# Variants of a minibinder against hydroxypyruvate reductase

Target, hydroxypyruvate reductase from Pseudomonadota: MALEAAATVAAEAGLPALILGDSIEGEARDVGKVMAGIALQVKHRGQPAAVPCVLLSGGETTVTVRGQGRGGRNVEFLLSLAVALNGTPGIHAVAGDTDGVDGQEEIAGAFITPDTLARAWAAGIRPRDRLDDNDGHGFFEALGDALITGPTLTNVNDFRAILLT

Starting binder: QDLDRNGGLSPEQAARIVARVAGIEDEDEIERIIEQFREFKERHPRSYFLYLLFRLFIAYLYAERRRQ

Predicted structure:
């Protein structure tokens, strides 16, 4: 039901919203790649919907930590999404944990733009290396793209939104 | 309508919608929310609408939890 509230506000702003599901789960980096594929299909072929639209999803992803980073499932999702989208114009996204904490630090999540990878490269940050290190937290913090809300006193839920224009 | 917007909802408008959804009536708390929206819009104007959606999702869950 909470995704429906977000969808209603998007529709009122003239932006059709598609709720993909609230139980989309699995390894965060794999979900990121799947969502990139869906977003690119919308951009390139207008399926399942034409731009402009917002793709909404929820569901608790996981991170199998193999590197030295602090993780955070929503930042790992977003970094994987950004790498797969590879700077495709017209795609912005946000993801976060609704309790205001994604992983071990007090960031709620992050956002990406078409310029995210270019800004990382200009700063000497290699997105794939940070992803392989499970360090989405450090990646977005270094770029200044972290979402800070403070603790929200709600239950843990993932919110993922992809704006396609 | 406002898909590539530079002038969507003002921070005050966005914050008051969030507060209404969450059931927040304390004006000091609403002012803090306004400032959060203002800062985000200044730093990341292209991502502002998505930030609003995220904050509304949180507000809805907060209100739902209080009702239960």
């Amino acid at each position: 039901m909470a995704l429906e509230a977000a969808a209603t506000v998007a529709a009122e702003a003239g932006l059709p919203a598609l709720i993909l599901g609230d139980s989309i789960e699995g390894e965060a980096r794999d979900v990121g790649k799947v969502m990139a594929g869906i977003a690119l299909q919308v951009k390139h072929r207008g399926q399942p919907a034409a731009v402009p639209c917002v793709l909404l999803s929820g569901g608790e992803t996981t991170v199998t930590v193999r590197g030295q980073g602090r993780g955070g499932r929503n930042v790992e999702f977003l970094l994987s999404l950004a790498v797969a989208l590879n700077g495709t114009p017209g795609i912005h996204a946000v993801a976060g944990d609704t309790d205001g904490v994604d992983g071990q630090e007090e960031i709620a999540g992050a956002f990406i733009t078409p310029d995210t990878l270019a800004r990382a490269w200009a700063a000497g940050i290699r997105p794939r290396d940070r992803l392989d290190d499970n360090d989405g937290h450090g990646f977005f913090e270094a770029l200044g793209d972290a979402l800070i809300t403070g603790p929200t006193l709600t239950n843990v839920n993932d919110f993922r939104a992809i704006l396609l224009t | 309508q406002d898909l590539d917007r530079n002038g969507g909802l003002s921070p005050e408008q966005a914050a008051r919608i969030v507060a209404r959804v969450a059931g927040i009536e304390d004006e000091d708390e609403i002012e803090r929310i306004i400032e959060q929206f203002r800062e985000f819009k200044e730093r990341h104007p292209r991502s502002y609408f998505l930030y609003l959606l995220f904050r509304l999702f949180i507000a809805y869950l907060y209100a739902e939890r209080r009702r239960q």

All structures and binding outcomes below were computed, not measured.

## Variant 1

When Phe49Leu and Tyr62Phe were introduced into the starting binder, predicted binding stayed about the same. The smaller Leu49 retained target Leu15 but lost Ala10 and Ala13, while Phe62 retained target Leu153 but lost Thr154, suggesting that the lost contacts were dispensable. Neither mutation was carried forward.

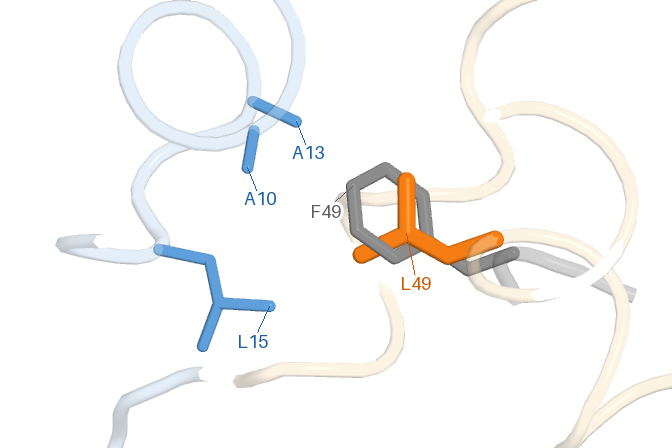
Phe49Leu beside target Ala10, Ala13 and Leu15, with the old side chain gray, the new one orange and target residues blue. In every panel, a dashed line is a polar contact in that particular model; the description keeps to bonds found in a majority of the models.

## Variant 2

The binder was altered by Leu53Ile and Phe54Asn, and its predicted grip loosened greatly. Leu53 had rested against target Ala6, Val9 and Phe159, and Phe54 against Gly96, Ala108, Leu147 and Phe159. The variant could not be placed reliably. A polar amide probably suited this nonpolar surface poorly, although isoleucine's branching may also have contributed.

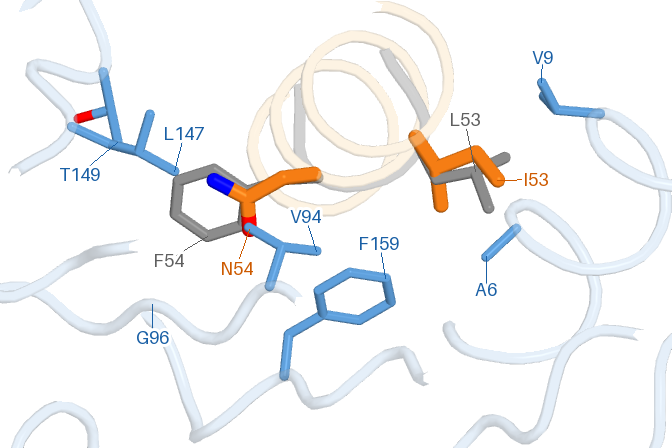
Phe54Asn and Leu53Ile near target Ala6, Val9, Leu147 and Phe159.

## Variant 3

In the Phe54Met/Phe57Leu variant, the predicted interaction was weakened. The binder adopted a different pose: residue 54 left target Gly96 and Leu147 for Ala6, Val9 and Ala10, and residue 57 left target Ala2, Leu3, Thr98 and Phe159 for the strands around Val94 and Ala161. One or both rings may have fixed the binder's orientation.

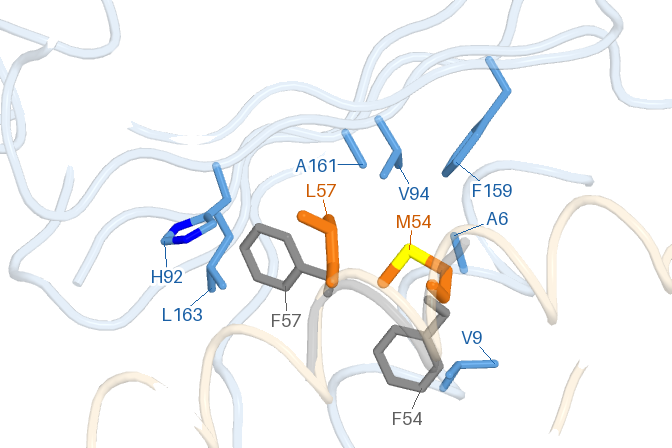
Phe57Leu and Phe54Met near target Ala6, Val94 and Phe159, with the old binder laid onto the new pose.

## Variant 4

Introducing Phe40Trp and Tyr60Trp weakened predicted binding. Trp40 kept target Phe111 and added Leu147, and Trp60 retained target Met1, Ala2 and Ala5. Elsewhere, binder Arg46 lost its salt bridge to target Asp115, and binder Leu53 lost target Phe159. The larger rings may have disturbed the wider fit.

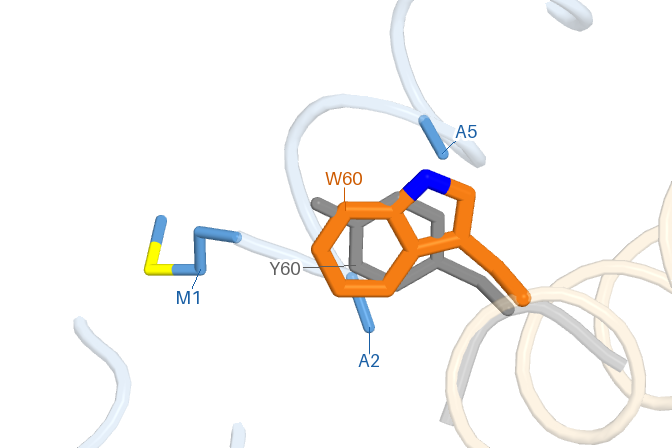
Tyr60Trp beside target Met1, Ala2 and Ala5.

## Variant 5

The binder received Leu50Met and Leu53Trp, which greatly loosened its modelled grip. Leu50 had lain on the target's strands at His92, Ala93, Val94, Ala161 and Leu163, and Leu53 between the target's helix and Phe159. No dependable pose emerged, perhaps because these sites could not accommodate longer or bulkier side chains.

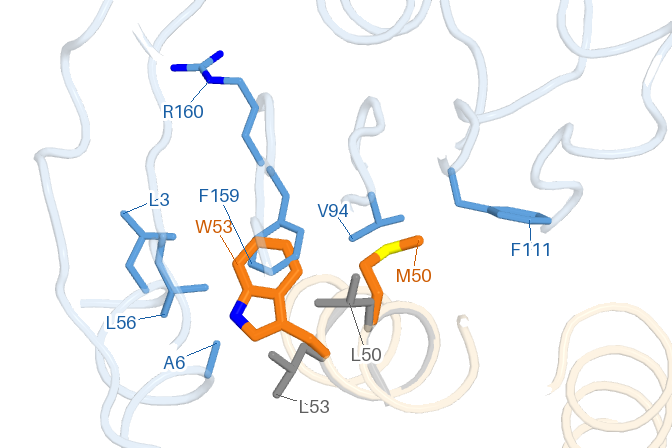
Leu53Trp and Leu50Met near target Ala6, Val94 and Phe159, with the variant laid onto the earlier pose.

## Variant 6

In the His44Ser/Arg65Tyr variant, the computed interaction was weakened. Ser44 still touched target Phe111 but lost the hydrogen bond to the Gly144 backbone, which binder Arg43 took over. Tyr65 exchanged a hydrogen bond to target Asn155 for contact with Leu153. These replacements apparently did not compensate.

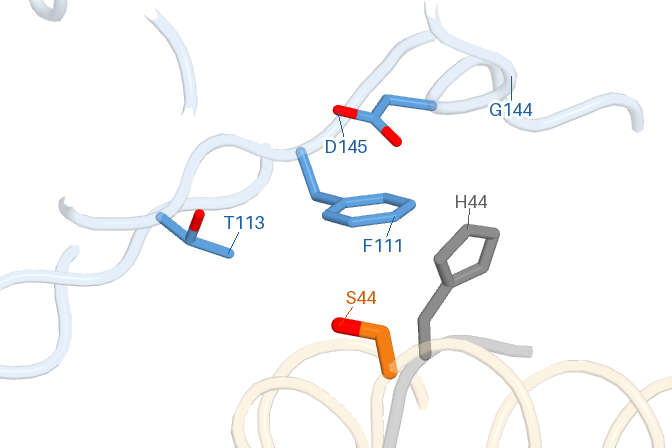
His44Ser beside target Phe111, Thr113, Gly144 and Asp145.

## Variant 7

With Leu3Tyr and Leu50Tyr introduced into the binder, predicted binding weakened sharply. Binder Leu3 had touched only target Leu15, whereas Leu50 had fitted against the strands around Val94. The variant's placement was uncertain. Crowding by the ring at position 50 was a plausible cause, though not an isolated one.

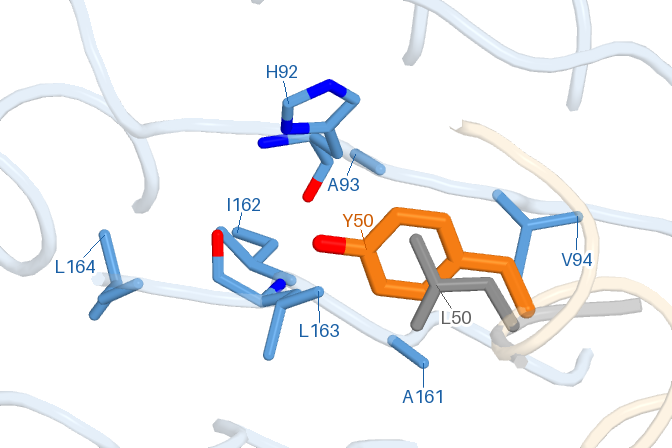
Leu50Tyr near target His92, Val94 and Leu163, with the variant laid onto the earlier pose.

## Variant 8

The binder was altered by Leu50Phe and Phe54Ser, and its predicted hold became far looser. No reliable complex was obtained. The pair added bulk against target Val94 and Ala161 while removing a ring from Leu147 and Phe159, possibly overfilling one site and underfilling the next.

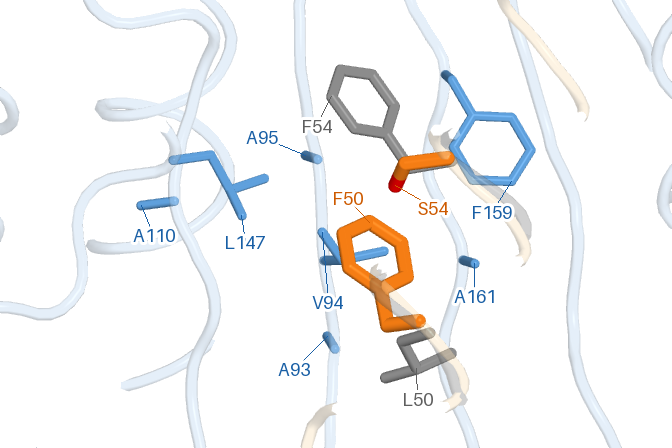
Leu50Phe and Phe54Ser near target Val94, Leu147 and Phe159, with the variant laid onto the earlier pose.

## Variant 9

In the Arg5His/Leu50Phe/Phe54Leu variant, the predicted interaction was greatly weakened. Binder Arg5 had made no consistent contact. Swapping the residues at 50 and 54 preserved their combined hydrophobicity, yet the pose was unresolved, suggesting that the target's strands also required the right shapes.

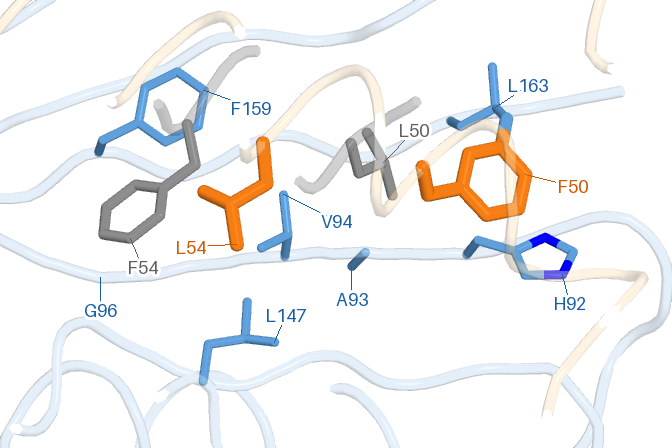
Phe54Leu and Leu50Phe near target Val94, Gly96, Leu147 and Phe159.

## Variant 10

When Ile58Val and Arg65Leu were introduced, predicted binding weakened. Val58 retained target Thr98 and Thr152, while Leu65 touched Thr154 but could not hydrogen-bond to Asn155. Binder Leu3 gained target Leu163 and Thr165, and binder Phe54 lost Ala108. As in variant 6, the missing hydrogen bond may have mattered.

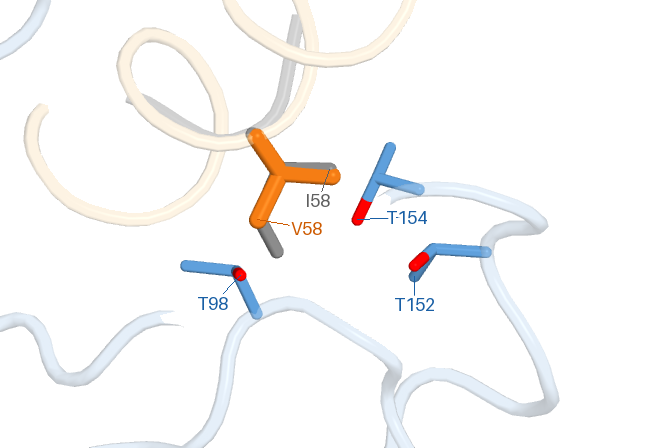
Ile58Val beside target Thr98, Thr152 and Thr154.

## Variant 11

The binder received Phe54His and Phe57Leu, and its computed grip loosened greatly. Both original rings had contacted target Phe159, and without them no trustworthy pose was found. Variant 3 shared Phe57Leu and suffered less, suggesting that polar histidine suited position 54 less well than methionine.

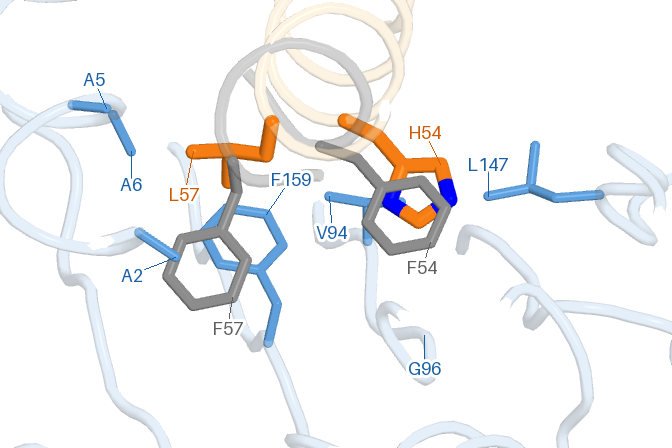
Phe54His and Phe57Leu near target Ala2, Gly96, Leu147 and Phe159.

## Variant 12

In the Leu53Ile/Tyr60Arg/Leu61Phe variant, the modelled interaction was weakened. Ile53 lost target Val9 and Arg60 lost Met1 and Ala2, although Phe61 added target Thr154. The hydrogen bond from binder His44 and the salt bridge from Arg46 also disappeared. Reduced coverage of the target's first helix may have contributed.

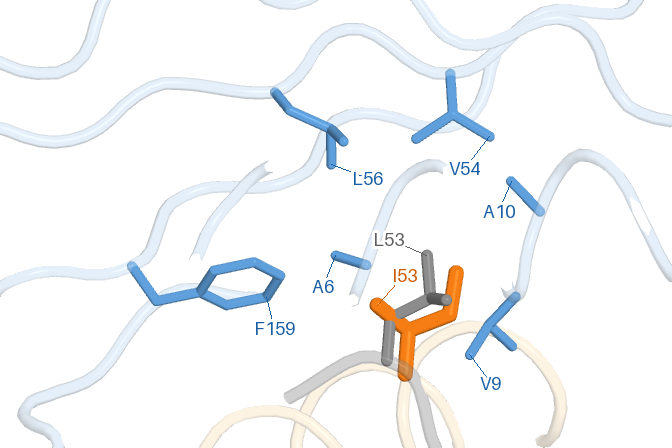
Leu53Ile beside target Ala6, Val9 and Phe159.

## Variant 13

Introducing Tyr60Leu and Tyr62Phe left predicted binding about the same. Leu60 lost target Met1 and only grazed Ala2 and Ala5, while Phe62 kept target Leu153 and Thr154. Neither tyrosine appeared essential, but the starting binder remained the best design so far.

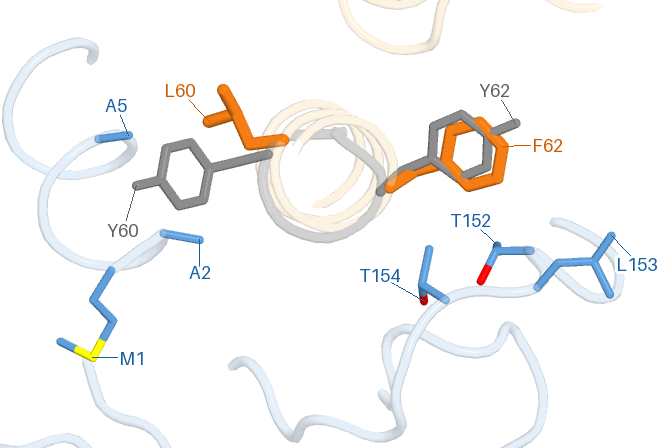
Tyr62Phe and Tyr60Leu near target Ala2, Ala5, Leu153 and Thr154.

## Variant 14

The binder was altered by Asp2Met, Ser47Asn and Leu50Ile, which loosened its predicted grip. Residue 2 still had no consistent partner, and Asn47 kept target Phe111. Ile50 lost target His92 but retained its other strand contacts, hinting that even an isomer of leucine fitted less well.

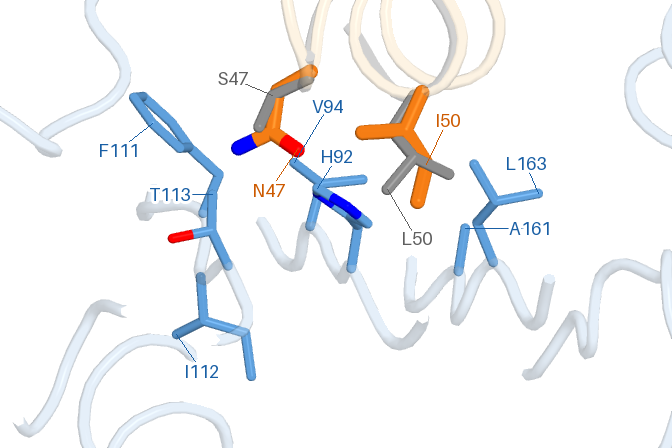
Leu50Ile and Ser47Asn near target His92, Val94 and Phe111.

## Variant 15

In the Leu3Ser/His44Gln/Tyr60Ile variant, the predicted interaction was weakened. Ser3 lost target Leu15, Gln44 kept the hydrogen bond to target Gly144 but lost Phe111, and Ile60 lost target Met1. Because position 60 had tolerated leucine, the other losses seemed the likelier cause.

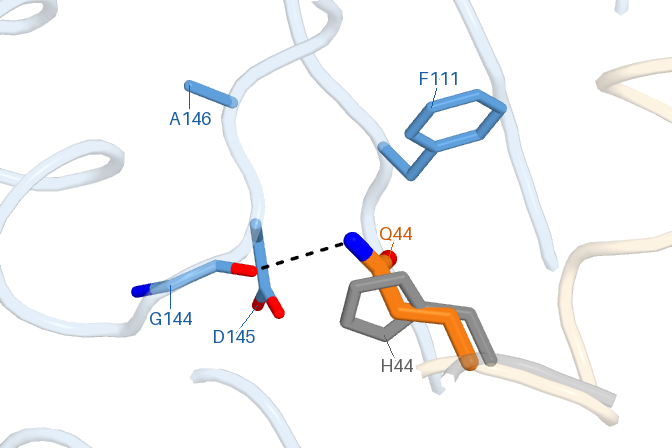
His44Gln beside target Phe111, Gly144 and Asp145.

## Variant 16

When Phe57Tyr and Ile58Arg were introduced, predicted binding improved. Tyr57 preserved the ring's contacts with target Ala2, Leu3, Thr98 and Phe159. Arg58 kept target Thr98, lost Thr152 and hydrogen-bonded to Thr149. Polar groups may have suited these threonine-rich loops, though neither mutation was tested alone. Both were carried forward.

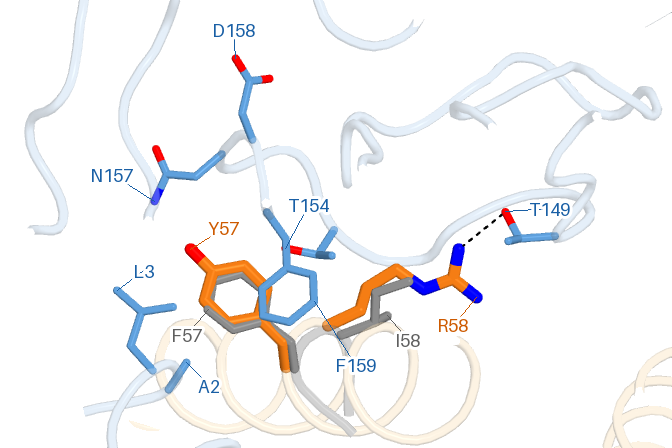
Phe57Tyr and Ile58Arg near target Ala2, Leu3, Thr149 and Phe159.

## Variant 17

The best design so far was altered by Gln1Phe and Arg58Ala, and its predicted grip tightened. Gln1 had lacked a stable partner, whereas Phe1 reached target Leu15, Pro52 and Leu163. Ala58 kept target Thr98 but lost the Thr149 hydrogen bond, while binder Tyr60 gained one to the target Met1 backbone. The new nonpolar contacts plausibly outweighed the loss. Both mutations were kept.

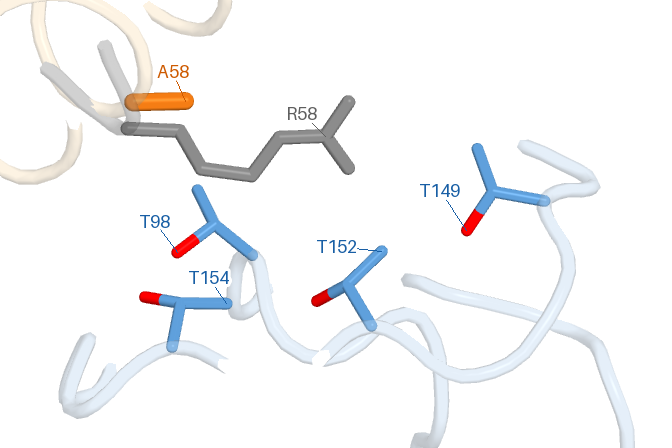
Arg58Ala beside target Thr98, Thr149, Thr152 and Thr154.

## Variant 18

In the Leu56Thr/Ala58Arg/Leu61Lys variant, the predicted interaction was strengthened relative to variant 17. Thr56 kept target Val9 and added Ala5, the restored Arg58 reached target Thr149 and Leu153, and Lys61 kept target Ala2 while exchanging Val156 for Asn157. Long side chains with polar tips may have suited these loops. All three mutations were carried forward.

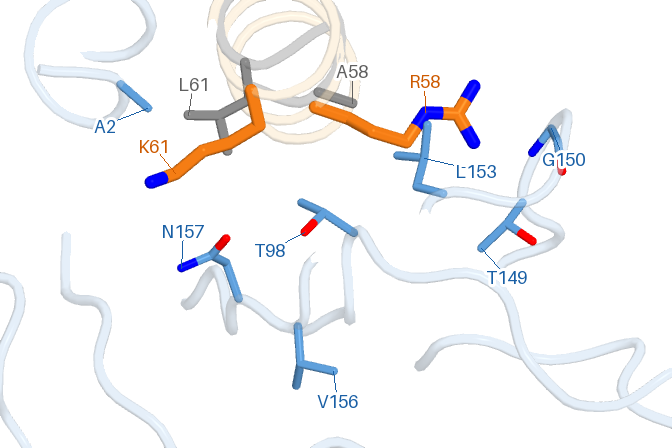
Leu61Lys and Ala58Arg near target Ala2, Thr149, Leu153 and Asn157.

## Variant 19

Introducing Phe1Asn, Leu52Thr and Thr56Ile into the best design so far weakened predicted binding. Asn1 left target Leu15 and Pro52 and only brushed Thr165, Thr52 lost target Val9, and Ile56 lost target Ala5. Binder Leu53 also lost target Ala10 and Val54. Reduced nonpolar contact was a likely cause, and the mutations were not kept.

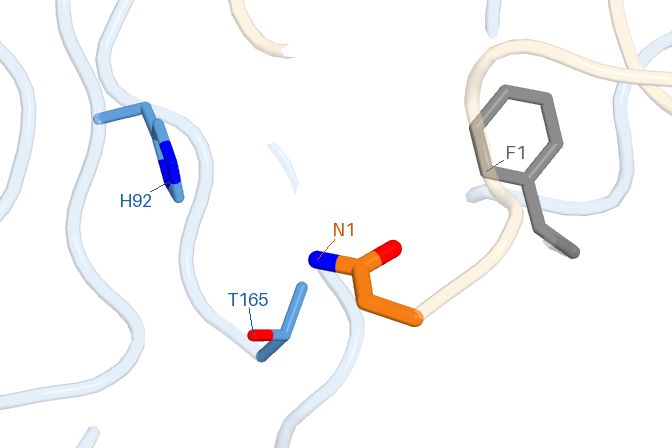
Phe1Asn near target His92 and Thr165, with the old binder laid onto the new pose.

## Final design and preferences of the target

Variant 18 was the best overall and was predicted to bind far better than the start. It carried Gln1Phe, Leu56Thr, Phe57Tyr, Ile58Arg and Leu61Lys.

Final binder: FDLDRNGGLSPEQAARIVARVAGIEDEDEIERIIEQFREFKERHPRSYFLYLLFRTYRAYKYAERRRQ

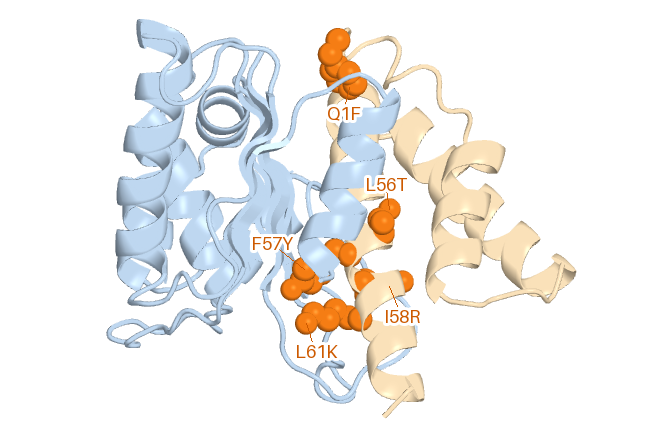
The final complex, with the target pale blue, the binder pale orange and side chains differing from the start as orange spheres.

The predictions favored a closely fitted nonpolar core on the binder's third helix: leucine at 50 against the target's strands, leucine at 53 against its first helix, and phenylalanine at 54 with an aromatic ring at 57 around target Phe159. Because mutations always came in groups, preferences at single positions remained inferences.

Around this core, the favored designs had phenylalanine at binder position 1 near target Leu15 and Pro52, and retained the hydrogen-bonding binder residues His44 and Arg65. Long polar side chains at binder positions 58 and 61 suited the target's loops, although alanine was tolerated at 58. Binder positions 49, 60 and 62 accepted some smaller nonpolar replacements. The predictions disfavored added bulk or altered branching at 50 and 53, and replacement of Phe54 with polar or nonaromatic side chains.